Designing a minibinder for a Mycobacterium simiae DUF1942 protein

How can a small protein grip a surface made largely of loops? This site, on a DUF1942 domain-containing protein from Mycobacterium simiae, is rich in proline and glycine. It offers nonpolar rings and backbone groups, interspersed with isoleucines, polar side chains and an aspartate, so a binder must cover greasy patches while finding partners for polar atoms. All structures and outcomes here come from computation, not experiment.

Target sequence: MAITTFATAVGVGFAGASSALATENPPVRNFGAEHTLVDAGGAVIQGITVTNLQPSNDPIPYPQRRGELWEATATIKAIRGTVTPIIPNFNARAANGQNYQNLAGVPTALGLHPGGIPQGDETNGKLYFDVVGQHPDSVVYNAGGRDLFIWKS

Starting binder: MKKRRLVLTIHNAPDEVKNYKAYLEYVKRYLNKIDNVTEEQLKTMENTIEKVKEFSGGLIDASVRIVEED

Predicted starting complex, target first:
């Protein structure tokens, strides 16, 4: 069994910078850029892109909402193998560090769905966040407590 | 003719991981809408559950099985 514990989408930009050590910070890219997640020893590779982090007017069935509804759009490509969207790993984050977990248990017509994506296919769907506090300026993919990828302007 | 349905059961999901629990409850409802499950769909869901167990630090215990119904 080959188990990989590291993302291969770590930025390798040594242009104009020392290459002494790779940073421990997750790679950061602009909204619209694709991060690549390699899993299962290379047998599963997905491309993830996040866009349109913004306030939302979508009607969603979430009666416990405490703040302003925000949304973003995730596009997930199954580059290799069947990819399963782990929807709760998407978070919205404000500059002051406030973290807003994805409303992953809310079934929505336009939301990202939990179905498997066959190799060569892609899906997209919205992510929704209940924002109580500072407005978010980034989306963070956090797996098991570790920030793996960040999208920001 | 019998229908094959995937049934997801959450055996343990403490409050510390309630967002993953909520996701699995959504998956459970999604699975209830599939009339005839394929082996690929079963495998995909087994993999999803394994990832959720891993990402929850082992705190979530869940399983999926095929149930045949008339």
């Amino acid at each position: 069994m080959a188990i990989t514990t590291f993302a291969t989408a770590v930025g390798v930009g040594f242009a104009g910078a020392s290459s002494a050590l790779a940073t421990e910070n997750p790679p950061v890219r602009n909204f619209g850029a694709e991060h690549t997640l390699v899993d299962a020893g290379g047998a599963v590779i997905q491309g993830i892109t996040v866009t349109n982090l913004q306030p939302s007017n979508d009607p969603i069935p979430y009666p416990q909402r405490r703040g302003e509804l925000w949304e973003a759009t995730a596009t997930i490509k199954a580059i290799r193998g069947t990819v399963t969207p782990i929807i709760p790993n998407f978070n919205a984050r404000a500059a002051n560090g406030q973290n807003y977990q994805n409303l992953a248990g809310v079934p929505t017509a336009l939301g990202l769905h939990p179905g498997g994506i066959p190799q060569g296919d892609e899906t997209n769907g919205k992510l929704y966040f209940d924002v109580v506090g500072q407005h978010p300026d980034s989306v963070v993919y956090n797996a098991g407590g570790r920030d793996l990828f960040i999208w920001k302007s | 003719m019998k229908k094959r349905r995937l049934v997801l059961t959450i055996h343990n999901a403490p409050d510390e991981v309630k967002n993953y629990k909520a996701y699995l409850e959504y998956v459970k409802r999604y699975l209830n809408k599939i009339d005839n499950v394929t082996e690929e769909q079963l495998k995909t869901m087994e993999n999803t559950i394994e990832k959720v167990k891993e990402f929850s630090g082992g705190l979530i215990d869940a399983s999926v099985r095929i149930v045949e119904e008339d």

The 70-residue binder meets the site with two helices. Each candidate is made from, and compared with, the running best, initially the starting binder. All swaps are in the binder, and target residues are labelled as such.

1. Q: Y30, in helix 1, lies against target P114 and G115. What does Y30F do? A: It is computed to be highly unfavorable, and no reliable pose emerges. Only a hydroxyl is removed, and it has no evident hydrogen-bond partner, so the contacts leave this unexplained.

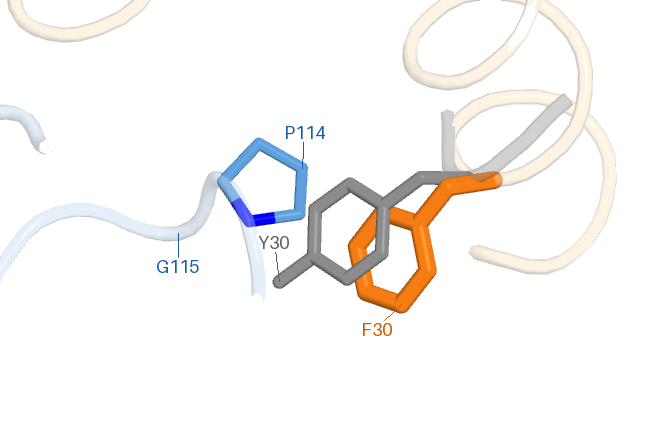
Y30F overlaid on the earlier pose near target P114 and G115, with the old side chain gray, the new one orange and target residues blue. In every panel, a dashed line is a polar contact in that particular model; some don't hold up in repeat predictions, and the text doesn't count them.

2. Q: Y26, also in helix 1, packs against target G105, P107 and P114 and hydrogen-bonds to target H113. How does Y26F fare? A: It ranks far lower. The model cannot place the binder with confidence. Phenylalanine keeps the ring but lacks the hydroxyl, so a polar group may be useful beside this loop.

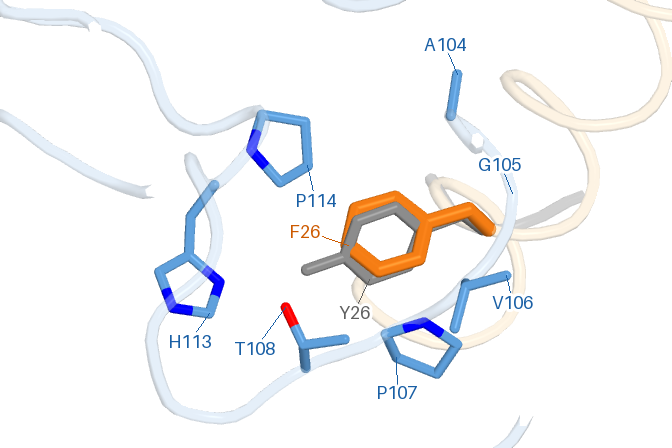
Y26F overlaid on the earlier pose near target G105, P107, H113 and P114.

3. Q: F55, in helix 2, rests on target I86, N89, A143 and G144. What follows from F55R? A: The candidate is much less likely to bind, by the model, and has no dependable pose. A flexible, charged side chain is probably a poor substitute for a flat ring on this uncharged patch.

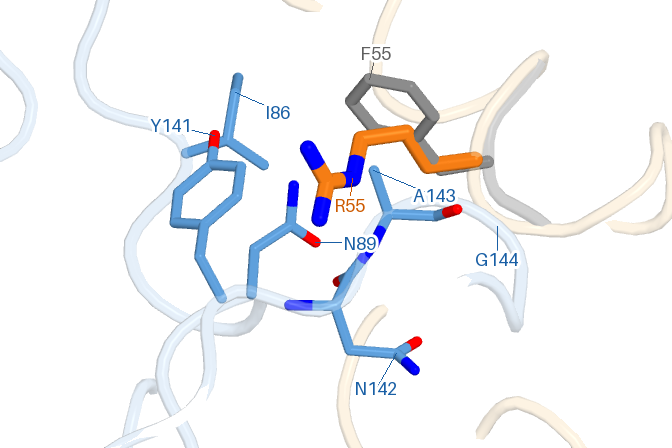
F55R overlaid on the earlier pose near target I86, N89, A143 and G144.

4. Q: K51, in helix 2, forms a salt bridge with target D39. What happens when K51D reverses the charge? A: The rank is essentially unchanged, and the starting binder remains the running best. D51 puts a negative charge near target D39 at no clear cost, suggesting that the salt bridge contributes little.

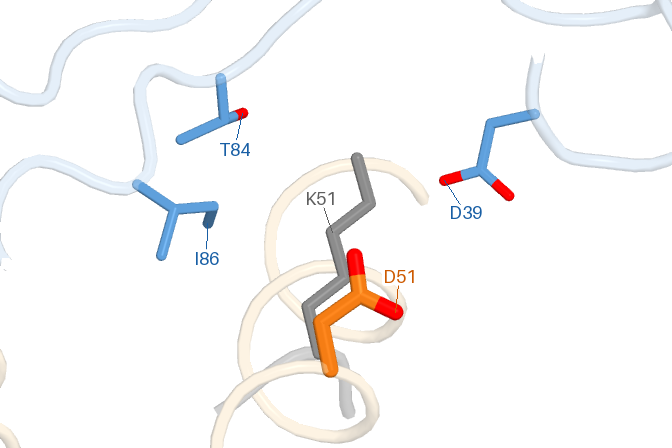
K51D beside target D39, T84 and I86.

5. Q: H11, in strand 1, and V52, in helix 2, have no lasting target contact, while K51 pairs with target D39. What does H11K+K51Y+V52L do? A: It is predicted to boost binding and becomes the running best. Y51 hydrogen-bonds to target D39 and packs against target D39, T84 and I86. L52 grazes target I86, and K11 makes no steady contact. Elsewhere, Y23 gains target A104, T44 gains target G116 and N47 gains target T84, while some contacts fade, including Y23's hydrogen bond to the target P85 backbone. Tyrosine plausibly suits a spot that is both polar and greasy, but the three swaps share the credit.

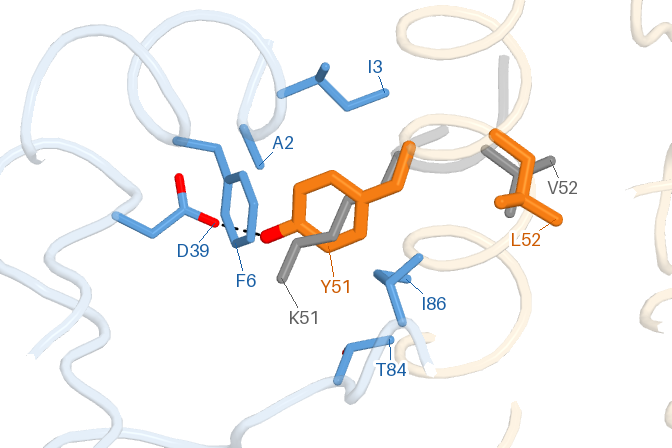
K51Y and V52L near target F6, D39, T84 and I86.

6. Q: E50, in helix 2, makes no steady contact with the target. How does E50Y compare? A: It ranks higher and joins the previous three swaps in the running best. Y50 has no steady target contact either, so the contacts do not account for the gain.

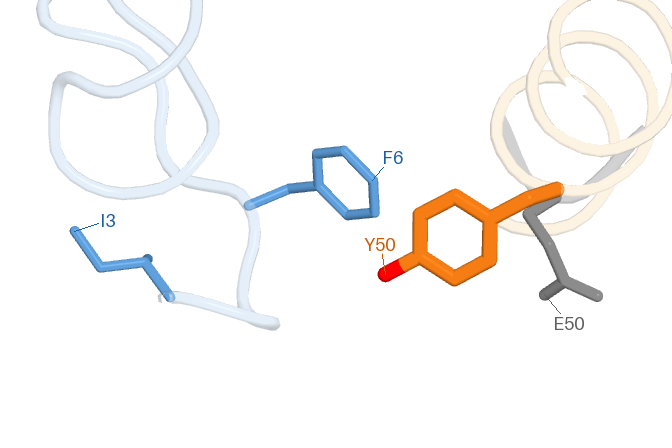
E50Y with target I3 and F6.

7. Q: Y23, in helix 1, covers target I87, P88, A104 and P114. Y26 covers target G105, P107 and P114, and Y51 touches target D39, T84 and I86. What comes of Y23F+Y26S+Y51N? A: The combination is predicted to destabilize the complex. The pose shifts, with F23 lying on target I86, I87, P88 and P114 and S26 only brushing target A104 and P114. N51 keeps the hydrogen bond to target D39 without the packing. Losing two large rings may outweigh the hydrogen bonds newly made by E40 and N47.

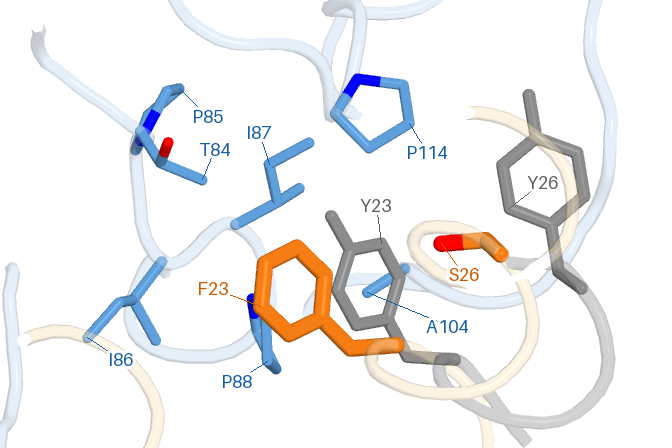
Y23F and Y26S near target I86, I87, P88, A104 and P114.

8. Q: A22 grazes target G105, and its helix 1 neighbors Y23 and Y26 both reach target P114. What about A22L+Y23K+Y26V? A: Binding is predicted to diminish sharply, and no trustworthy pose is found. Removing both rings and bringing a charge to the prolines is a plausible cause, though the swaps cannot be separated.

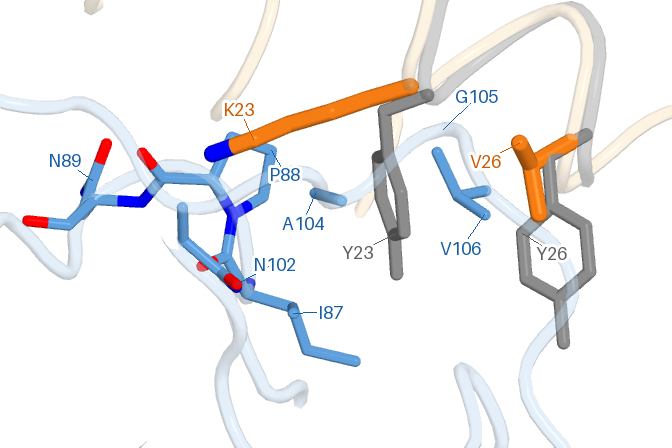
Y23K and Y26V overlaid on the earlier pose near target I87, P88, A104 and G105.

9. Q: Y26 lies on target G105, P107 and P114. In helix 2, M45 touches target P114, and N47 packs against and hydrogen-bonds to target T84. How does Y26R+M45R+N47D fare? A: It is computed to be unfavorable. R26 touches target G105 and hydrogen-bonds to the backbone of target A104 and L112, while R45 bonds to the target P114 backbone. D47 keeps only its packing, and V27 loses target P114. The new hydrogen bonds apparently do not repay the lost proline packing and the lost bond to target T84.

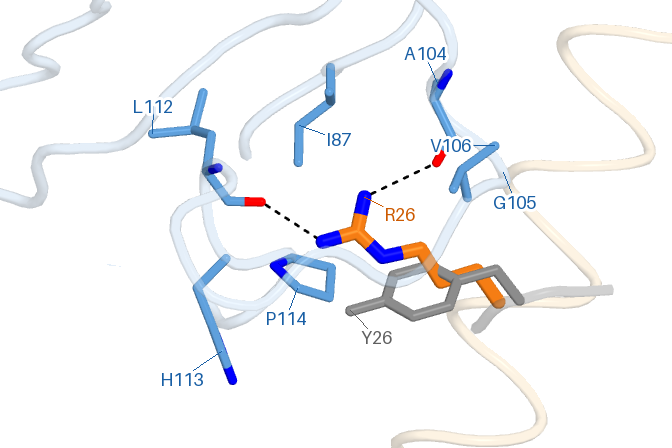
Y26R near target A104, G105, L112 and P114.

10. Q: A22 skims target G105, Y23 spans target I87, P88, A104 and P114, and E40, in helix 2, skims target T82. What does A22G+Y23G+E40D do? A: It ranks far lower, with no credible placement. Deleting the ring at 23 probably leaves a gap, and adjacent glycines may also loosen the helix.

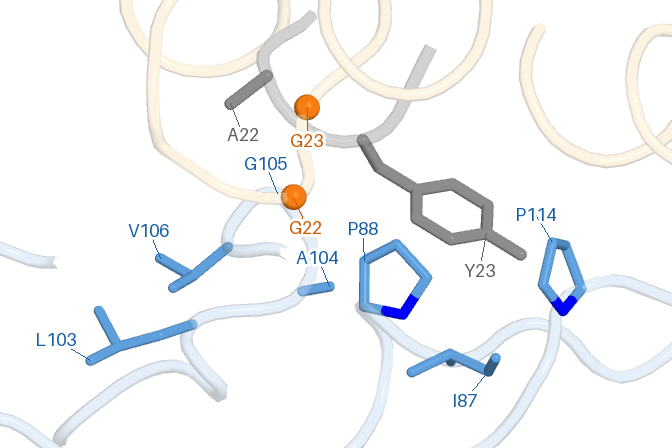
Y23G and A22G overlaid on the earlier pose near target I87, P88, A104, G105 and P114.

11. Q: Y51 hydrogen-bonds to target D39 and packs against target T84 and I86. What is the effect of Y51M? A: The model makes this candidate far less likely to bind. M51 retains only target I86, and N47 loses its hold on target T84, although T48 gains a contact there. Nonpolar bulk alone seems unable to replace a ring carrying a hydrogen-bond donor.

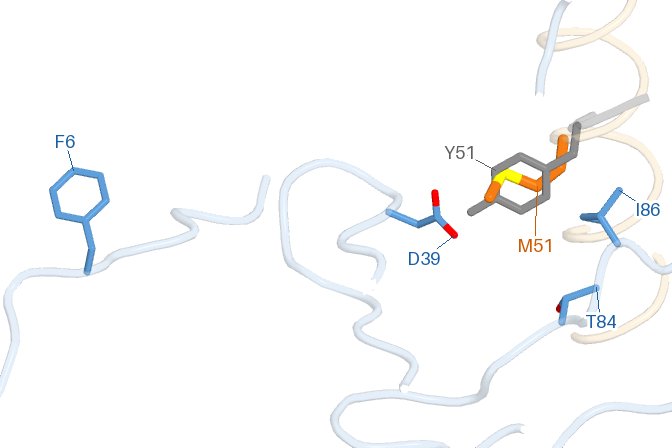
Y51M near target D39, T84 and I86.

12. Q: F55 sits on target I86, N89, A143 and G144. How does F55L compare? A: It is predicted to destabilize the complex severely. L55 reaches only target A143 and G144, the pose moves, and N47 loses its hydrogen bond to target T84. Leucine is nonpolar too, but it probably lacks the breadth to span the patch.

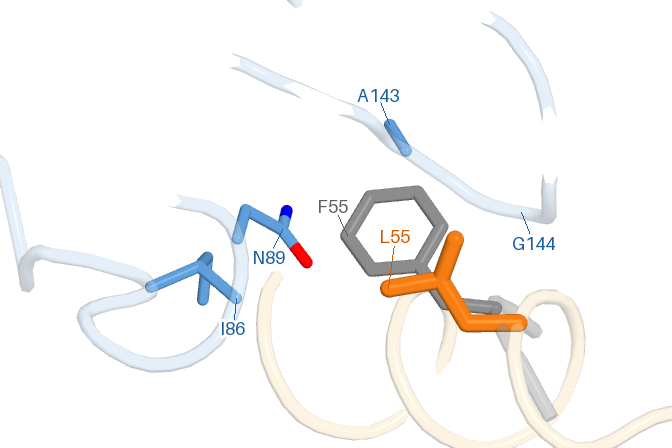
F55L near target I86, N89, A143 and G144.

13. Q: T44, in helix 2, packs against target T84 and G116. What happens with T44S? A: It ranks lower. S44 touches target T82 and hydrogen-bonds to the backbone of target T82 and T84, as well as the T84 side chain. However, N47 trades target T84 for a hydrogen bond to target D39, and Y51 also loses target T84. Threonine's methyl group may help seat the helix for its neighbors.

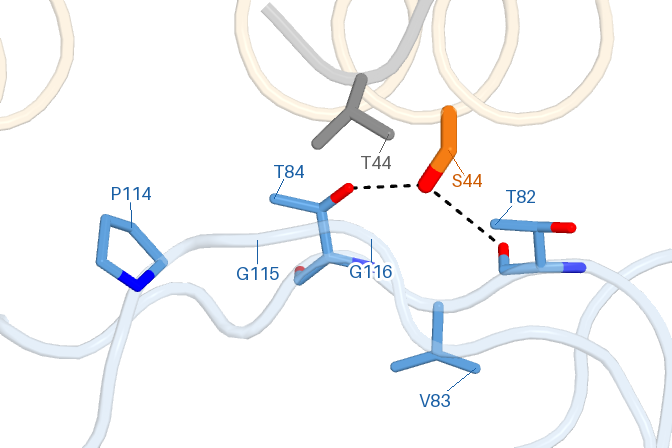
T44S near target T82, T84 and G116.

14. Q: E40 skims target T82, Y51 engages target D39, T84 and I86, and F55 covers target I86, N89, A143 and G144. What follows from E40R+Y51A+F55Y? A: The set is computed to be strongly unfavorable. R40 reaches target P118, but A51 keeps only target I86, and Y55 only target I86 and A143. N47 lets go of target T84. A weakened grip along helix 2 is the likely cause, with no single swap isolated.

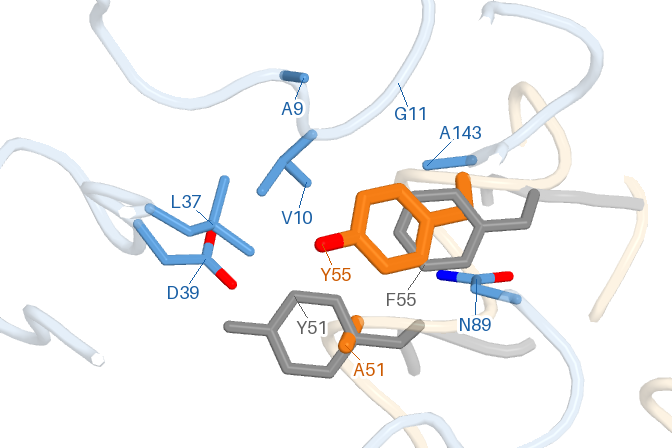
F55Y and Y51A near target D39, N89 and A143.

15. Q: Y20, in helix 1, packs against target P88 and hydrogen-bonds to target N89. T44 touches target T84 and G116, and Y51 touches target D39, T84 and I86. How does Y20N+T44Q+Y51V fare? A: It is far less likely to bind, by the model, and its pose is uncertain. Each helix loses a tyrosine that both packs and hydrogen-bonds, and the longer Q44 may crowd the loop. Any of these could contribute.

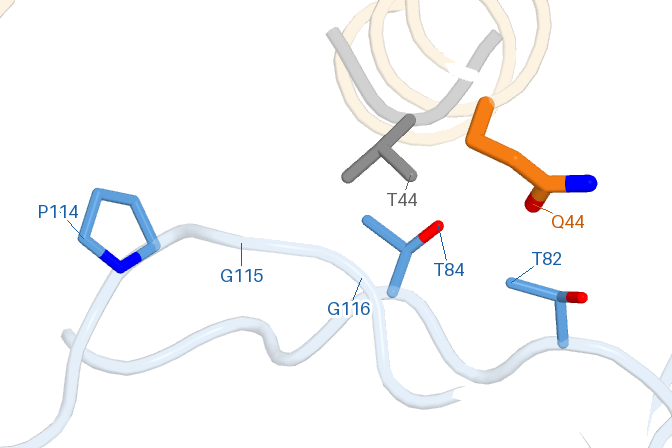
T44Q overlaid on the earlier pose near target T82, T84 and G116.

16. Q: Y23 covers target I87, P88, A104 and P114, E40 grazes target T82, and F55 rests on target I86, N89, A143 and G144. What does Y23E+E40K+F55Y do? A: It is predicted to diminish binding greatly. In a shifted pose, E23 touches target P88 and hydrogen-bonds to the target G105 backbone, K40 has no steady partner, and Y55 keeps only target I86 and A143. N19 loses its bond to target N102, and T44 loses its packing. A carboxylate probably suits the nonpolar patch at 23 poorly, though the other swaps may contribute.

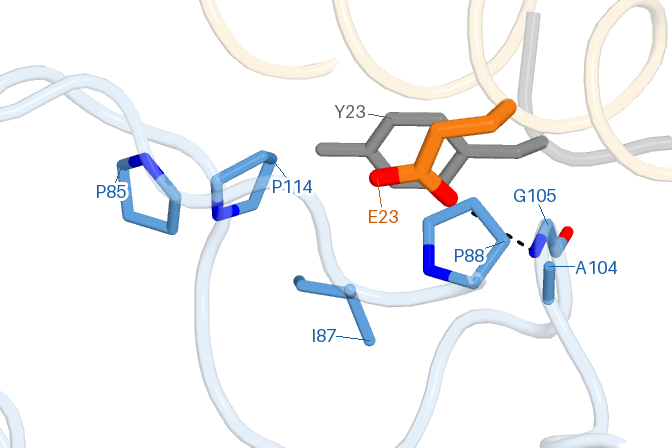
Y23E near target I87, P88, A104, G105 and P114.

17. Q: In the current running best, Y30 rests on target P114. What does Y30F do in this setting? A: It ranks far lower. F30 keeps target P114 and adds target H113, while Y51 loses target T84. These small changes do not explain so large a drop, but both tests of this swap point to a role for the hydroxyl.

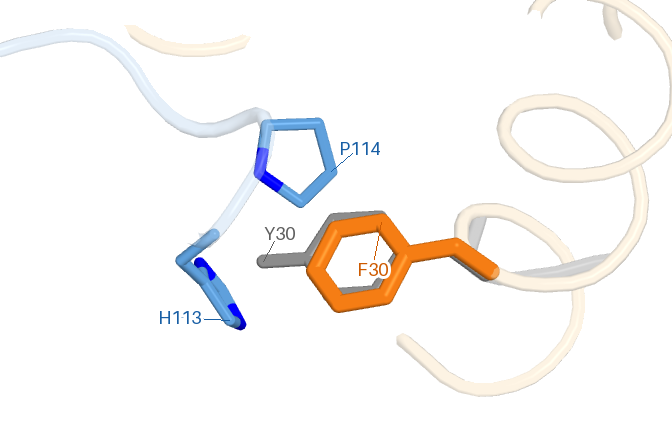
Y30F beside target H113 and P114.

18. Q: N19, in helix 1, packs against target Q101 and hydrogen-bonds to the target N102 backbone. How does N19L compare? A: It is predicted to destabilize the complex greatly. L19 still touches target Q101 but cannot make the hydrogen bond. Y20 also loses its bond to target N89, and Y51 its contact with target T84. The amide probably helps hold this end of the helix in position.

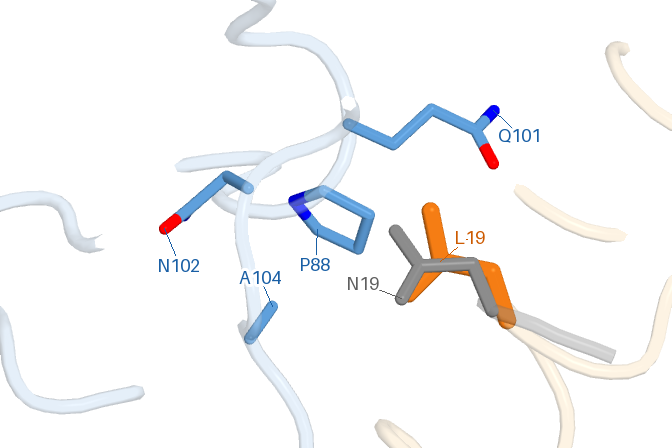
N19L near target P88, Q101 and N102.

19. Q: N19 engages target Q101 and N102, E40 skims target T82, and Y51 engages target D39, T84 and I86. What comes of N19Y+E40W+Y51F? A: The candidate is computed to be very unfavorable, and the model settles on no reliable pose. F51 cannot hydrogen-bond to target D39, and the bulky Y19 and W40 may fit poorly, but their shares are unknown.

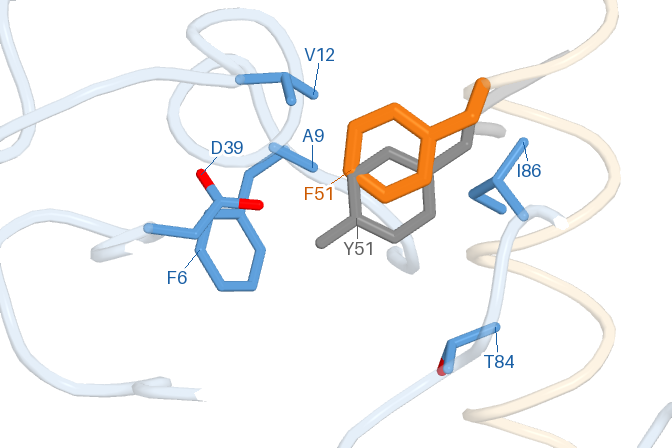
Y51F overlaid on the earlier pose near target D39, T84 and I86.

The overall best is candidate 6, which carries H11K+E50Y+K51Y+V52L. It ranks far higher than the starting binder, and its interface is predicted with confidence.

Final binder: MKKRRLVLTIKNAPDEVKNYKAYLEYVKRYLNKIDNVTEEQLKTMENTIYYLKEFSGGLIDASVRIVEED

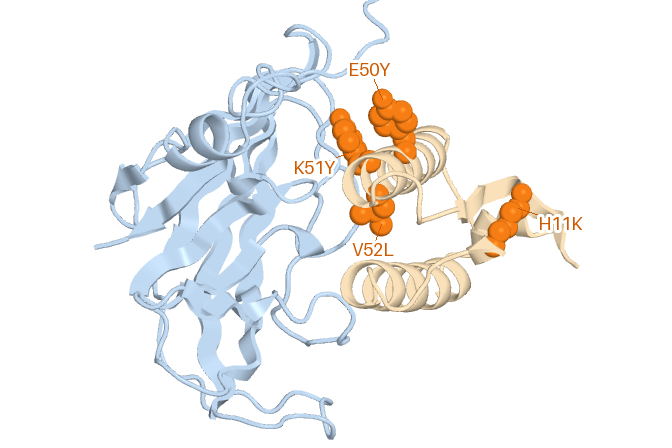
The whole final complex, with the target pale blue, the binder pale orange and side chains that differ from the start shown as orange spheres.

On helix 1, the predictions favor tyrosines at 20, 23, 26 and 30, covering target P88, P107 and P114, with V27 alongside and the amide of N19 bonding to the target N102 backbone. Single swaps support keeping N19, Y26 and Y30, whereas Y20 and Y23 are tested only in combinations.

On helix 2, they favor T44 and N47 against target T84, M45 against target P114, and phenylalanine at 55 spanning target I86, N89, A143 and G144. Position 51 does best with tyrosine, which hydrogen-bonds to target D39 while packing on target T84 and I86. Tyrosine at 50 is also favored, for reasons the contacts do not reveal.

The predictions argue against shrinking the interface rings, removing the hydroxyl at 26 or 30, using a purely nonpolar side chain at 19 or 51, and placing charges on the proline patch or at 55. They also caution against trading close packing for extra hydrogen bonds.